Designing a minibinder against an SV2A/B/C luminal domain-containing protein

The target was an SV2A/B/C luminal domain-containing protein from Bacteroidota. Its site was a face of strands and loops, where hydrophobic side chains lay among charged and polar ones.

Target sequence: MYKNKAFDAQSWPLPDTEFENCTFTGCTFNQTDLSGFEFKDCSFHSCDLSMVKLEAAVLHGVLFENCKLIGTDFSKVSRFLFTISFRKSILDYCLFHKTNLKKTTFDHCSLRETIFAEADLTEAKFPQSDLTDATFEHCNLMSADFRTAQNYTIDTSQNRVKNARFAYPGVLGLLKHLGIALEND

Starting binder sequence: SRYLIALQTGKFIFNFKVAKLIEKARREGLSEEEFQKEYERILERMAELFKESGIPLEKLFEPD

Computed backbone of the complex, before any changes:
């Protein structure tokens, strides 16, 4: 186990599978297998974690800032104390199928083509994030905050949206599935 | 290997998106033309993802 360490431009493979209060900066771990790894109170800064395998990985209090996480599957992470946050990160094509994302913040993120199928996004926040072509199917979005989120399409007949917060013009994304003409007059 | 992990993940993403398209088609009664258009869009997006990951698109259609 590594505790309280900074890893700068660390090459794969990592020296251990358990890390607590560690920082990873400029690391290139794309397309690696992190299954069963444990990260507690860790942060990743300017790292590439695209298309990594996370089966049974423990992500407890993990921050991803300015990271590339393209095509990463979060659906099989350990549910044990799972808490993550994202800031200024690229999450395009991520999978969050059946993932517990309550109170999760996606701050200034790209979430293009990301799949939130059957996810719990209760009280999640998407400040300044791009949700172009993101999928929301059978999600719990109660009290989620979309006020500054952009380009979402959410079918309110398929998702629980009670008390969710929206603002103009993004709120028009609740109408896109209807096939209506939206005009600017 | 990194290649195999990325390929497995990409195949999962593709199959998940296609399964969701099939569900939508059954629920909404999509025409063959509408289905084909959305399927081709999925392929275009997978091509973008695989290009970023260094995997030839044709690998989606090969058995494991």
């Amino acid at each position: 186990m590594y505790k309280n360490k900074a890893f700068d431009a660390q090459s794969w493979p990592l020296p251990d599978t358990e890390f607590e209060n560690c920082t990873f900066t400029g690391c290139t771990f794309n397309q690696t297998d992190l299954s069963g790894f444990e990260f507690k109170d860790c942060s990743f800064h300017s790292c590439d974690l695209s298309m990594v395998k996370l089966e049974a990985a423990v992500l407890h209090g993990v921050l991803f800032e300015n990271c590339k996480l393209i095509g990463t599957d979060f659906s099989k992470v350990s549910r044990f104390l799972f808490t993550i946050s994202f800031r200024k990160s690229i999450l395009d094509y991520c999978l969050f199928h059946k993932t517990n994302l309550k109170k999760t913040t996606f701050d200034h993120c790209s979430l293009r083509e990301t799949i939130f199928a059957e996810a719990d996004l209760t009280e999640a926040k998407f400040p300044q994030s791009d949700l172009t072509d993101a999928t929301f199917e059978h999600c719990n979005l109660m009290s989620a905050d979309f006020r500054t989120a952009q380009n979402y399409t959410i079918d309110t007949s398929q998702n629980r949206v009670k008390n969710a917060r929206f603002a103009y013009p993004g709120v028009l994304g609740l109408l896109k599935h209807l096939g209506i003409a939206l005009e600017n007059d | 290997s990194r290649y195999l992990i990325a390929l497995q993940t990409g195949k999962f993403i593709f199959n998940f998106k296609v399964a969701k398209l099939i569900e939508k088609a059954r629920r909404e009664g999509l025409s063959e033309e509408e289905f084909q258009k959305e399927y081709e869009r999925i392929l275009e997006r997978m091509a973008e993802l695989f290009k970023e990951s260094g995997i030839p698109l044709e690998k989606l259609f090969e058995p494991d």

The 64-residue binder laid two helices across this face. Each trial mutated the best binder so far, called the current lead. All structures and outcomes came from prediction, and no binding was measured.

Trial 1 made Q8D in the first helix, where Gln8 grazed the target's Lys53. One would expect this variant to bind about as tightly as the starting design. Asp8 formed a salt bridge with Lys53, perhaps too exposed to add much, and was not kept.

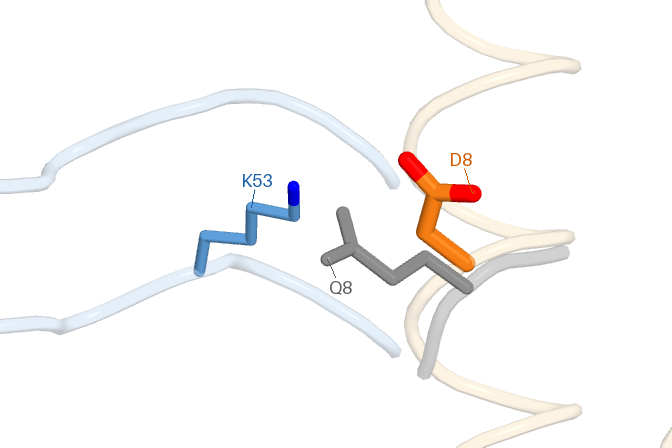
Q8D beside target Lys53, with the old side chain gray, the new one orange and target residues blue. The close-ups each come from a single predicted structure, whose polar contacts are dashed; the text goes by what most predictions agree on, which may be fewer bonds.

Trial 2 made A6G, removing a first-helix methyl group that rested on the target's Gln31 and Met51. Predicted affinity improved, and this became the current lead. Gly6 only brushed those residues, while the binder's Ile55 gained contact with Met51. Losing the methyl probably let the binder settle closer.

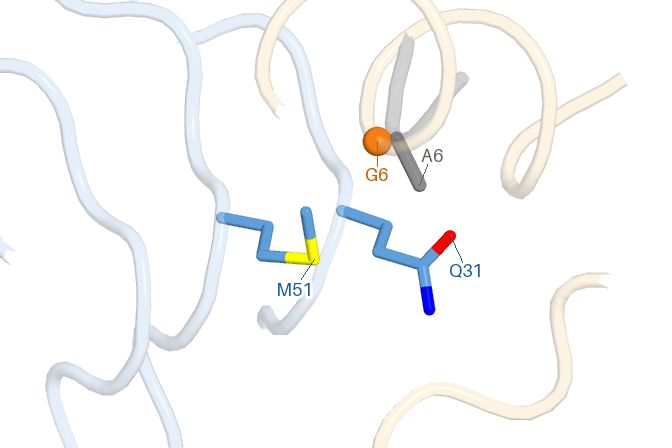
A6G with target Gln31 and Met51.

Trial 3 combined I5F/G6R. Ile5 had lain against the target's Gln31, Thr32 and Asp33, next to Gly6. The modeling suggested that binding loosened greatly. No reliable pose emerged; two bulkier side chains may have crowded this close approach, though their effects could not be separated.

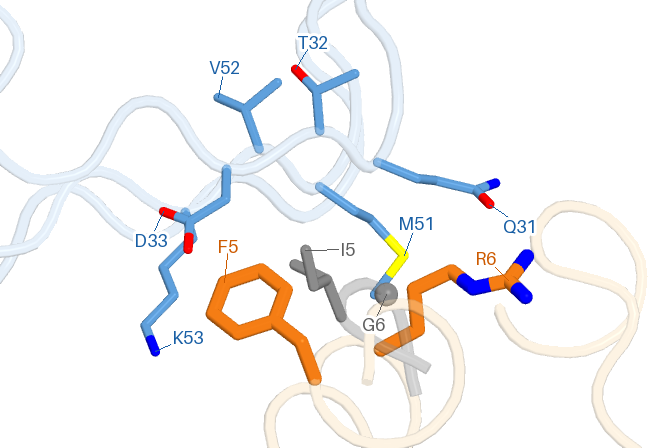
I5F/G6R with target Gln31, Thr32, Asp33, Met51, Val52 and Lys53.

Trial 4 made G6N alone, at the glycine skimming the target's Gln31 and Met51. With this mutation, the binder was predicted to fall far short of the current lead. It could not be placed confidently. Since glycine beat alanine and even asparagine was so costly, there seemed to be almost no room here.

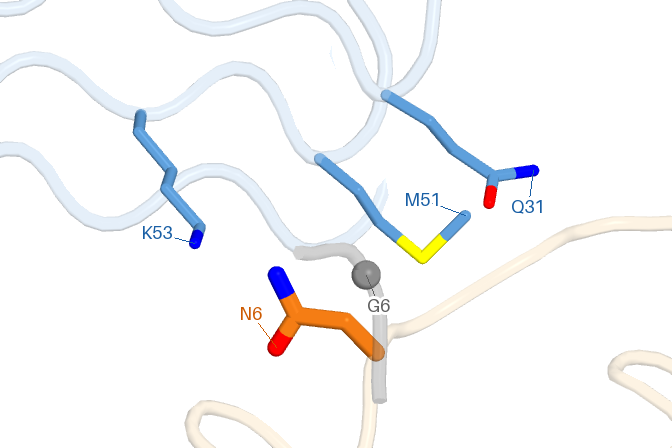
G6N with target Gln31, Met51 and Lys53.

Trial 5 made R45L in the second helix. Arg45 lay against the target's Tyr93 and Glu113, formed salt bridges with Glu113 and Asp133, and hydrogen-bonded to Tyr93 through its own backbone. One would expect this variant to bind more weakly than the current lead. Leu45 kept the packing but lost the polar bonds, and the binder's Ser53 and Ile55 lost their contacts with target Gln31 and Met51. A hydrophobic group probably suited this acidic patch poorly.

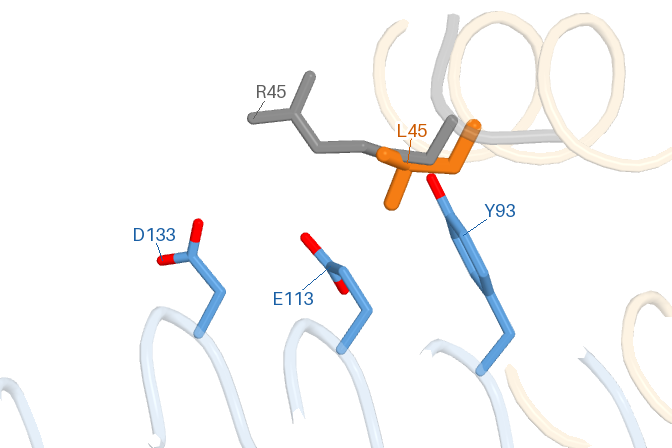
R45L with target Tyr93, Glu113 and Asp133.

Trial 6 replaced the same arginine with lysine, R45K. Predicted affinity was essentially unaltered, and Arg45 stayed. Lys45 retained the packing and the backbone bond to the target's Tyr93, but not the salt bridges. A long, positive side chain therefore seemed to matter more than those particular pairings.

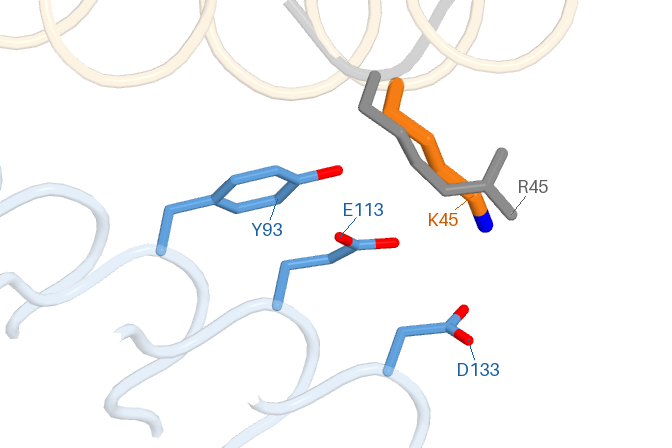
R45K with target Tyr93, Glu113 and Asp133.

Trial 7 combined R2K/L49E. Arg2, in the binder's opening loop, hydrogen-bonded to the target's Asn30 and touched Gln31 and Thr32; Leu49, in the second helix, sat on the target's Met51 and Tyr93. The modeled complex suggested looser binding. The binder took a different pose, with neither new residue in steady contact. A charge on a hydrophobic patch was a plausible cause, but losing Arg2 may also have counted.

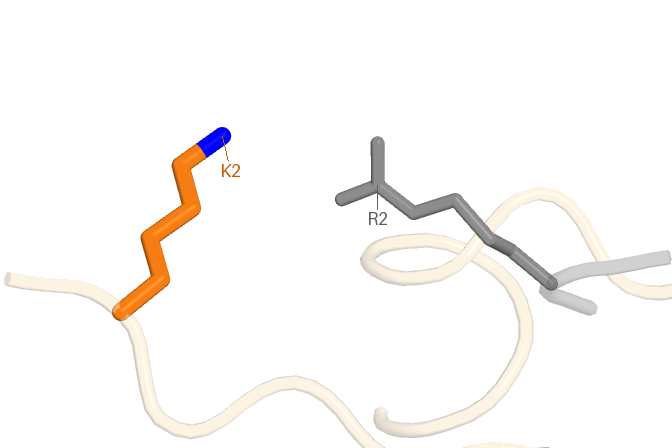
R2K, with the old binder laid onto the new pose and no target residue near enough to draw.

Trial 8 combined I13D/E48R/L49N. The binder's Ile13 touched target Gly71, Glu48 hydrogen-bonded to target Tyr93, and Leu49 covered Met51 and Tyr93. With these mutations, the binder was predicted to underperform the current lead badly. No dependable pose was found. Making two hydrophobic contact residues polar probably hurt, although the charge reversal could have contributed.

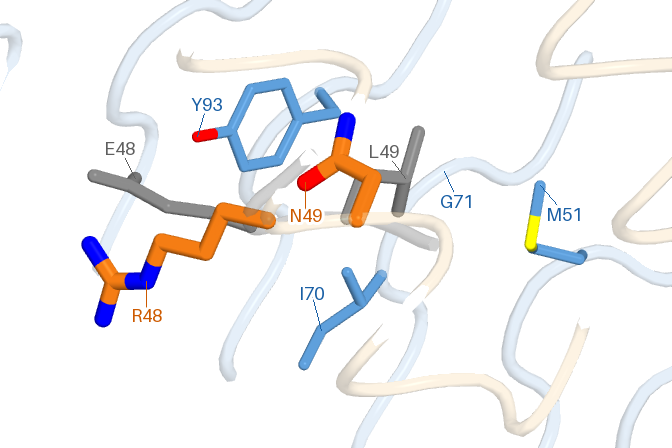
L49N/E48R laid onto the earlier pose, with target Met51, Ile70, Gly71 and Tyr93.

Trial 9 combined G6Y/R27Q/R45K. Gly6 skimmed the target's Gln31 and Met51, Arg27 grazed its Gln158, and Arg45 engaged its Tyr93, Glu113 and Asp133. One would expect this variant to bind far more weakly than the current lead. Its placement was uncertain. R45K alone had been neutral, so a large ring at cramped position 6 was the main suspect, with R27Q untested by itself.

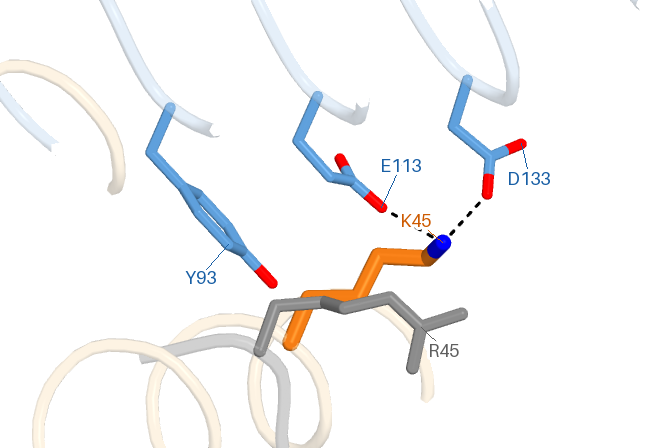
R45K with target Tyr93, Glu113 and Asp133.

Trial 10 made L49G, removing the side chain that covered the target's Met51 and Tyr93. Predicted affinity was severely compromised, and no convincing complex formed. Glycine presumably left that hydrophobic patch bare and may also have weakened the helix.

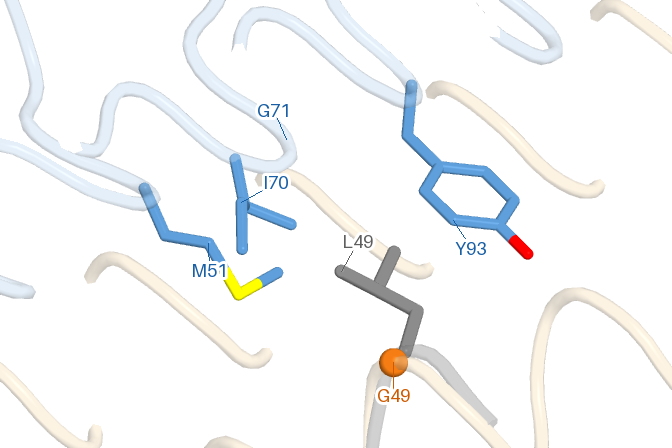
L49G laid onto the earlier pose, with target Met51, Ile70, Gly71 and Tyr93.

Trial 11 made E23R in the first helix, where Glu23 sat close to the like-charged Glu137 of the target. The modeled complex suggested tighter binding, and this became the current lead. Arg23 formed a salt bridge with Glu137, most likely helping by turning repulsion into attraction. Contacts shifted elsewhere too: the binder's Thr9, Ile13 and Phe16 reached target Leu95, Tyr93 and Thr135, respectively, while Arg45 lost its bridge to target Asp133.

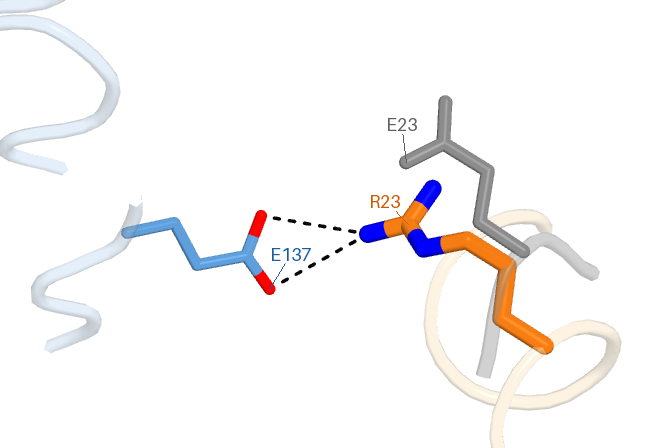
E23R with target Glu137.

Trial 12 made L49R, returning to the leucine on the target's Met51 and Tyr93. With this mutation, the binder was predicted to trail the current lead by a wide margin. It had no trustworthy pose. As neither glycine nor arginine could substitute, the position appeared to need a fitted hydrophobic side chain.

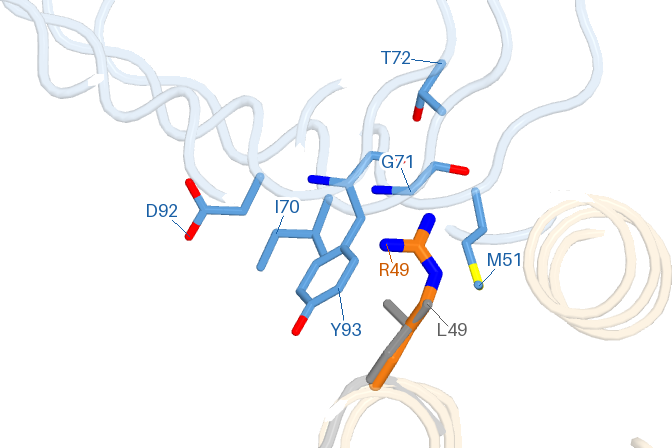
L49R laid onto the earlier pose, with target Met51, Ile70, Gly71, Thr72, Asp92 and Tyr93.

Trial 13 combined I13A/R23H/E52K. Ile13 rested on the target's Tyr93 and Leu95, Arg23 paired with its Glu137, and Glu52 paired with its Lys68 while touching Ile70. One would expect this variant to bind much more weakly than the current lead. No pose was well supported. Reduced packing, a lost salt bridge and a lysine facing Lys68 were all possible causes.

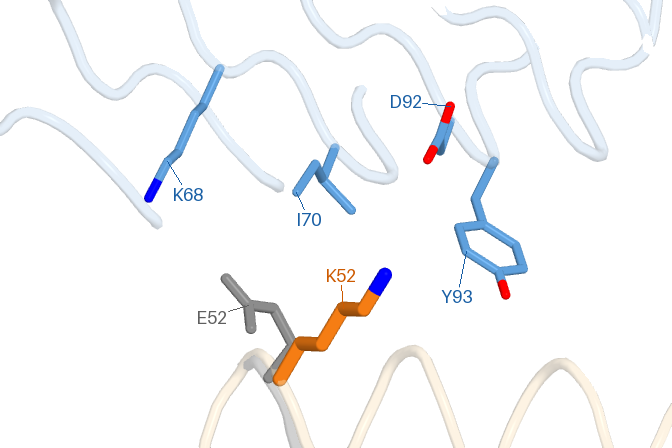
E52K with target Lys68, Ile70, Asp92 and Tyr93.

Trial 14 combined Q8E/F12K in the first helix. Gln8 had no steady contact, while Phe12 lay on the target's Leu95 and His97. Predicted affinity dropped sharply, and the binder could not be positioned reliably. Losing the ring's packing was a plausible reason, but neither mutation was tested alone.

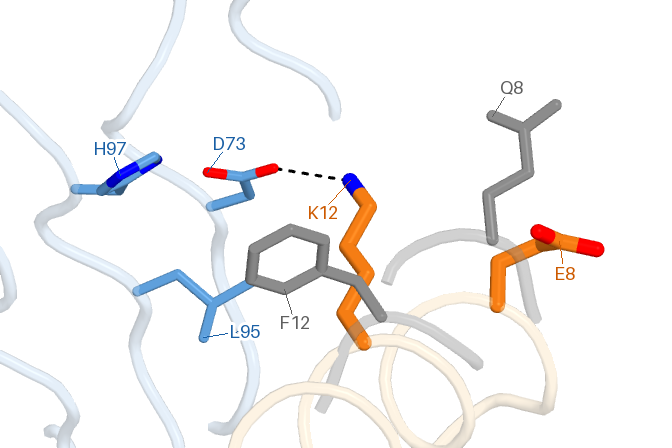
F12K/Q8E with target Asp73, Leu95 and His97.

Trial 15 made I55Q in the loop after the second helix, where Ile55 touched the target's Met51. The modeling suggested much looser binding, with no credible pose. Polar glutamine was probably a poor partner for methionine, and may also have disturbed the binder's own packing.

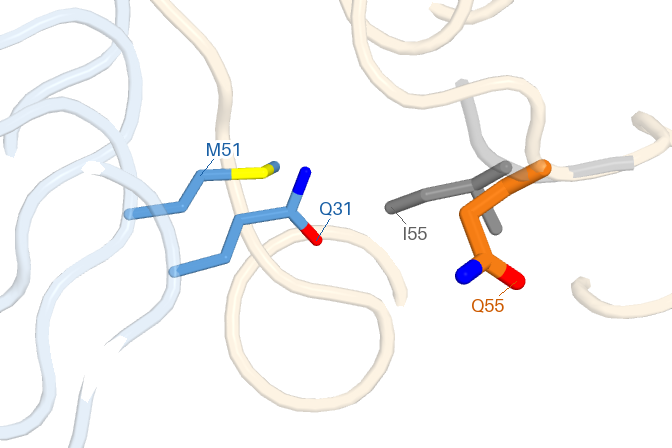
I55Q laid onto the earlier pose, with target Gln31 and Met51.

Trial 16 combined Q8E/T9I. Gln8 still lacked a steady partner, and Thr9 touched the target's Leu95. With these mutations, the binder was predicted to outbind the current lead, which it replaced. Glu8 formed a salt bridge with target Lys53, and Ile9 lay against target Met51 and Asp73, while the binder's Ile55 left Met51. A similar bridge had done little in trial 1, hinting that the more hydrophobic Ile9 mattered, though it was not isolated.

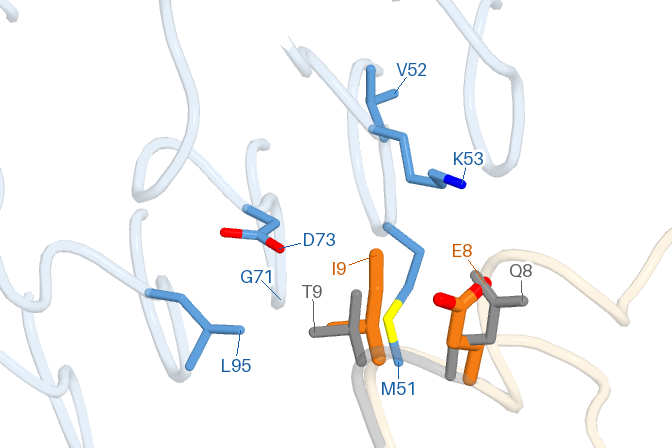
T9I/Q8E with target Met51, Val52, Lys53, Gly71, Asp73 and Leu95.

Trial 17 combined I5V/E8K/R45K. Ile5 touched the target's Thr32 and Asp33, Glu8 paired with its Lys53, and Arg45 engaged its Tyr93, Glu113 and Asp133. One would expect this variant to bind more weakly than the current lead. Val5 contacted target Gln31, Thr32 and Lys53, and Lys45 preserved the salt bridges, but Lys8 had no steady partner. The charge reversal beside Lys53 was the likeliest cause, although the smaller valine may have contributed.

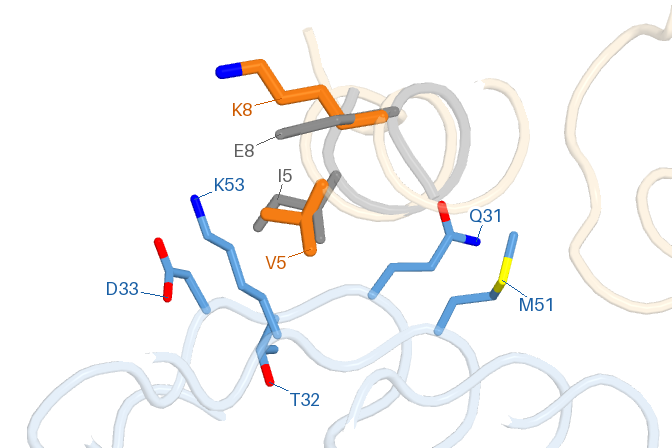
I5V/E8K with target Gln31, Thr32, Asp33, Met51 and Lys53.

Trial 18 combined F12K/K20F/S53A. Phe12 lay on the target's Leu95 and His97, Lys20 hydrogen-bonded to its Thr135, and Ser53 touched its Met51 and made a backbone hydrogen bond to its Gln31. Predicted affinity improved, and all three were kept. Lys12 formed a salt bridge with target Asp73, Phe20 rested on target Thr135 and Glu137, and Ala53 retained the backbone bond. No single mutation could be credited. F12K had been part of a heavy predicted loss in trial 14, so its effect may have depended on accompanying residues such as Ile9 or Phe20.

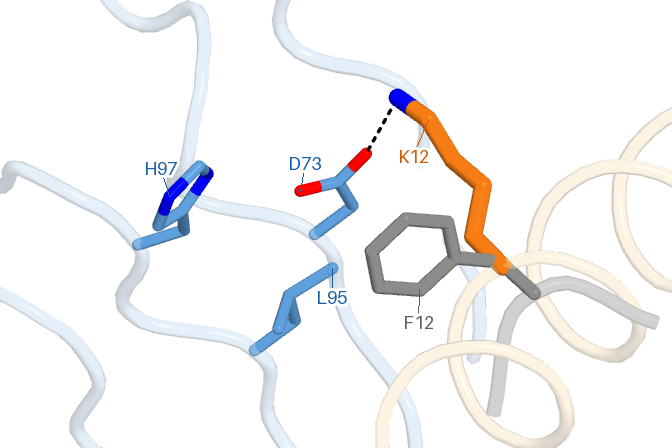
F12K with target Asp73, Leu95 and His97.

This design was the best overall, carrying A6G/Q8E/T9I/F12K/K20F/E23R/S53A. It had a confidently modeled interface and was predicted to bind far better than the start.

Final binder sequence: SRYLIGLEIGKKIFNFKVAFLIRKARREGLSEEEFQKEYERILERMAELFKEAGIPLEKLFEPD

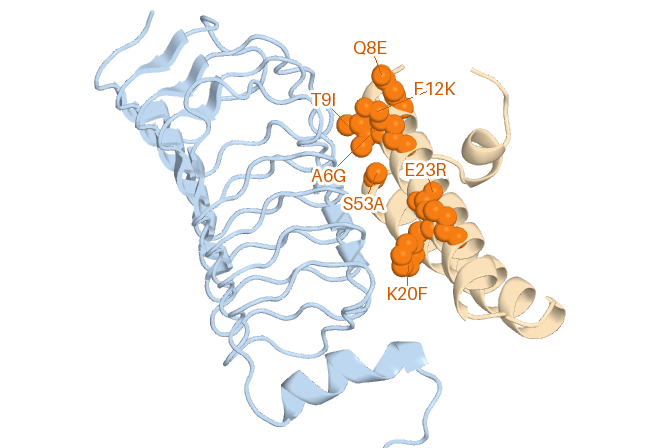
The final complex, with the target pale blue, the binder pale orange and side chains that differ from the start as orange spheres.

The predictions favored hydrophobic cover for the target's Met51 and Tyr93, with the clearest evidence for the binder's Leu49 and Ile55, and glycine at binder position 6, beside target Gln31 and Met51. The binder's Ile5, Ile9, Ile13, Phe16 and Phe20 extended the packing across the face, although none was tested alone.

Around this packing, the predictions favored complementary charges: arginine at binder position 23 for target Glu137, and arginine or lysine at 45 near target Glu113 and Asp133. The final model also paired the binder's Glu8, Lys12 and Glu52 with target Lys53, Asp73 and Lys68, respectively, though their individual worth was less certain. The features to avoid, by these predictions, were bulk at binder position 6, glycine or polar residues at 49, glutamine at 55, leucine at 45, and like charges facing each other across the interface.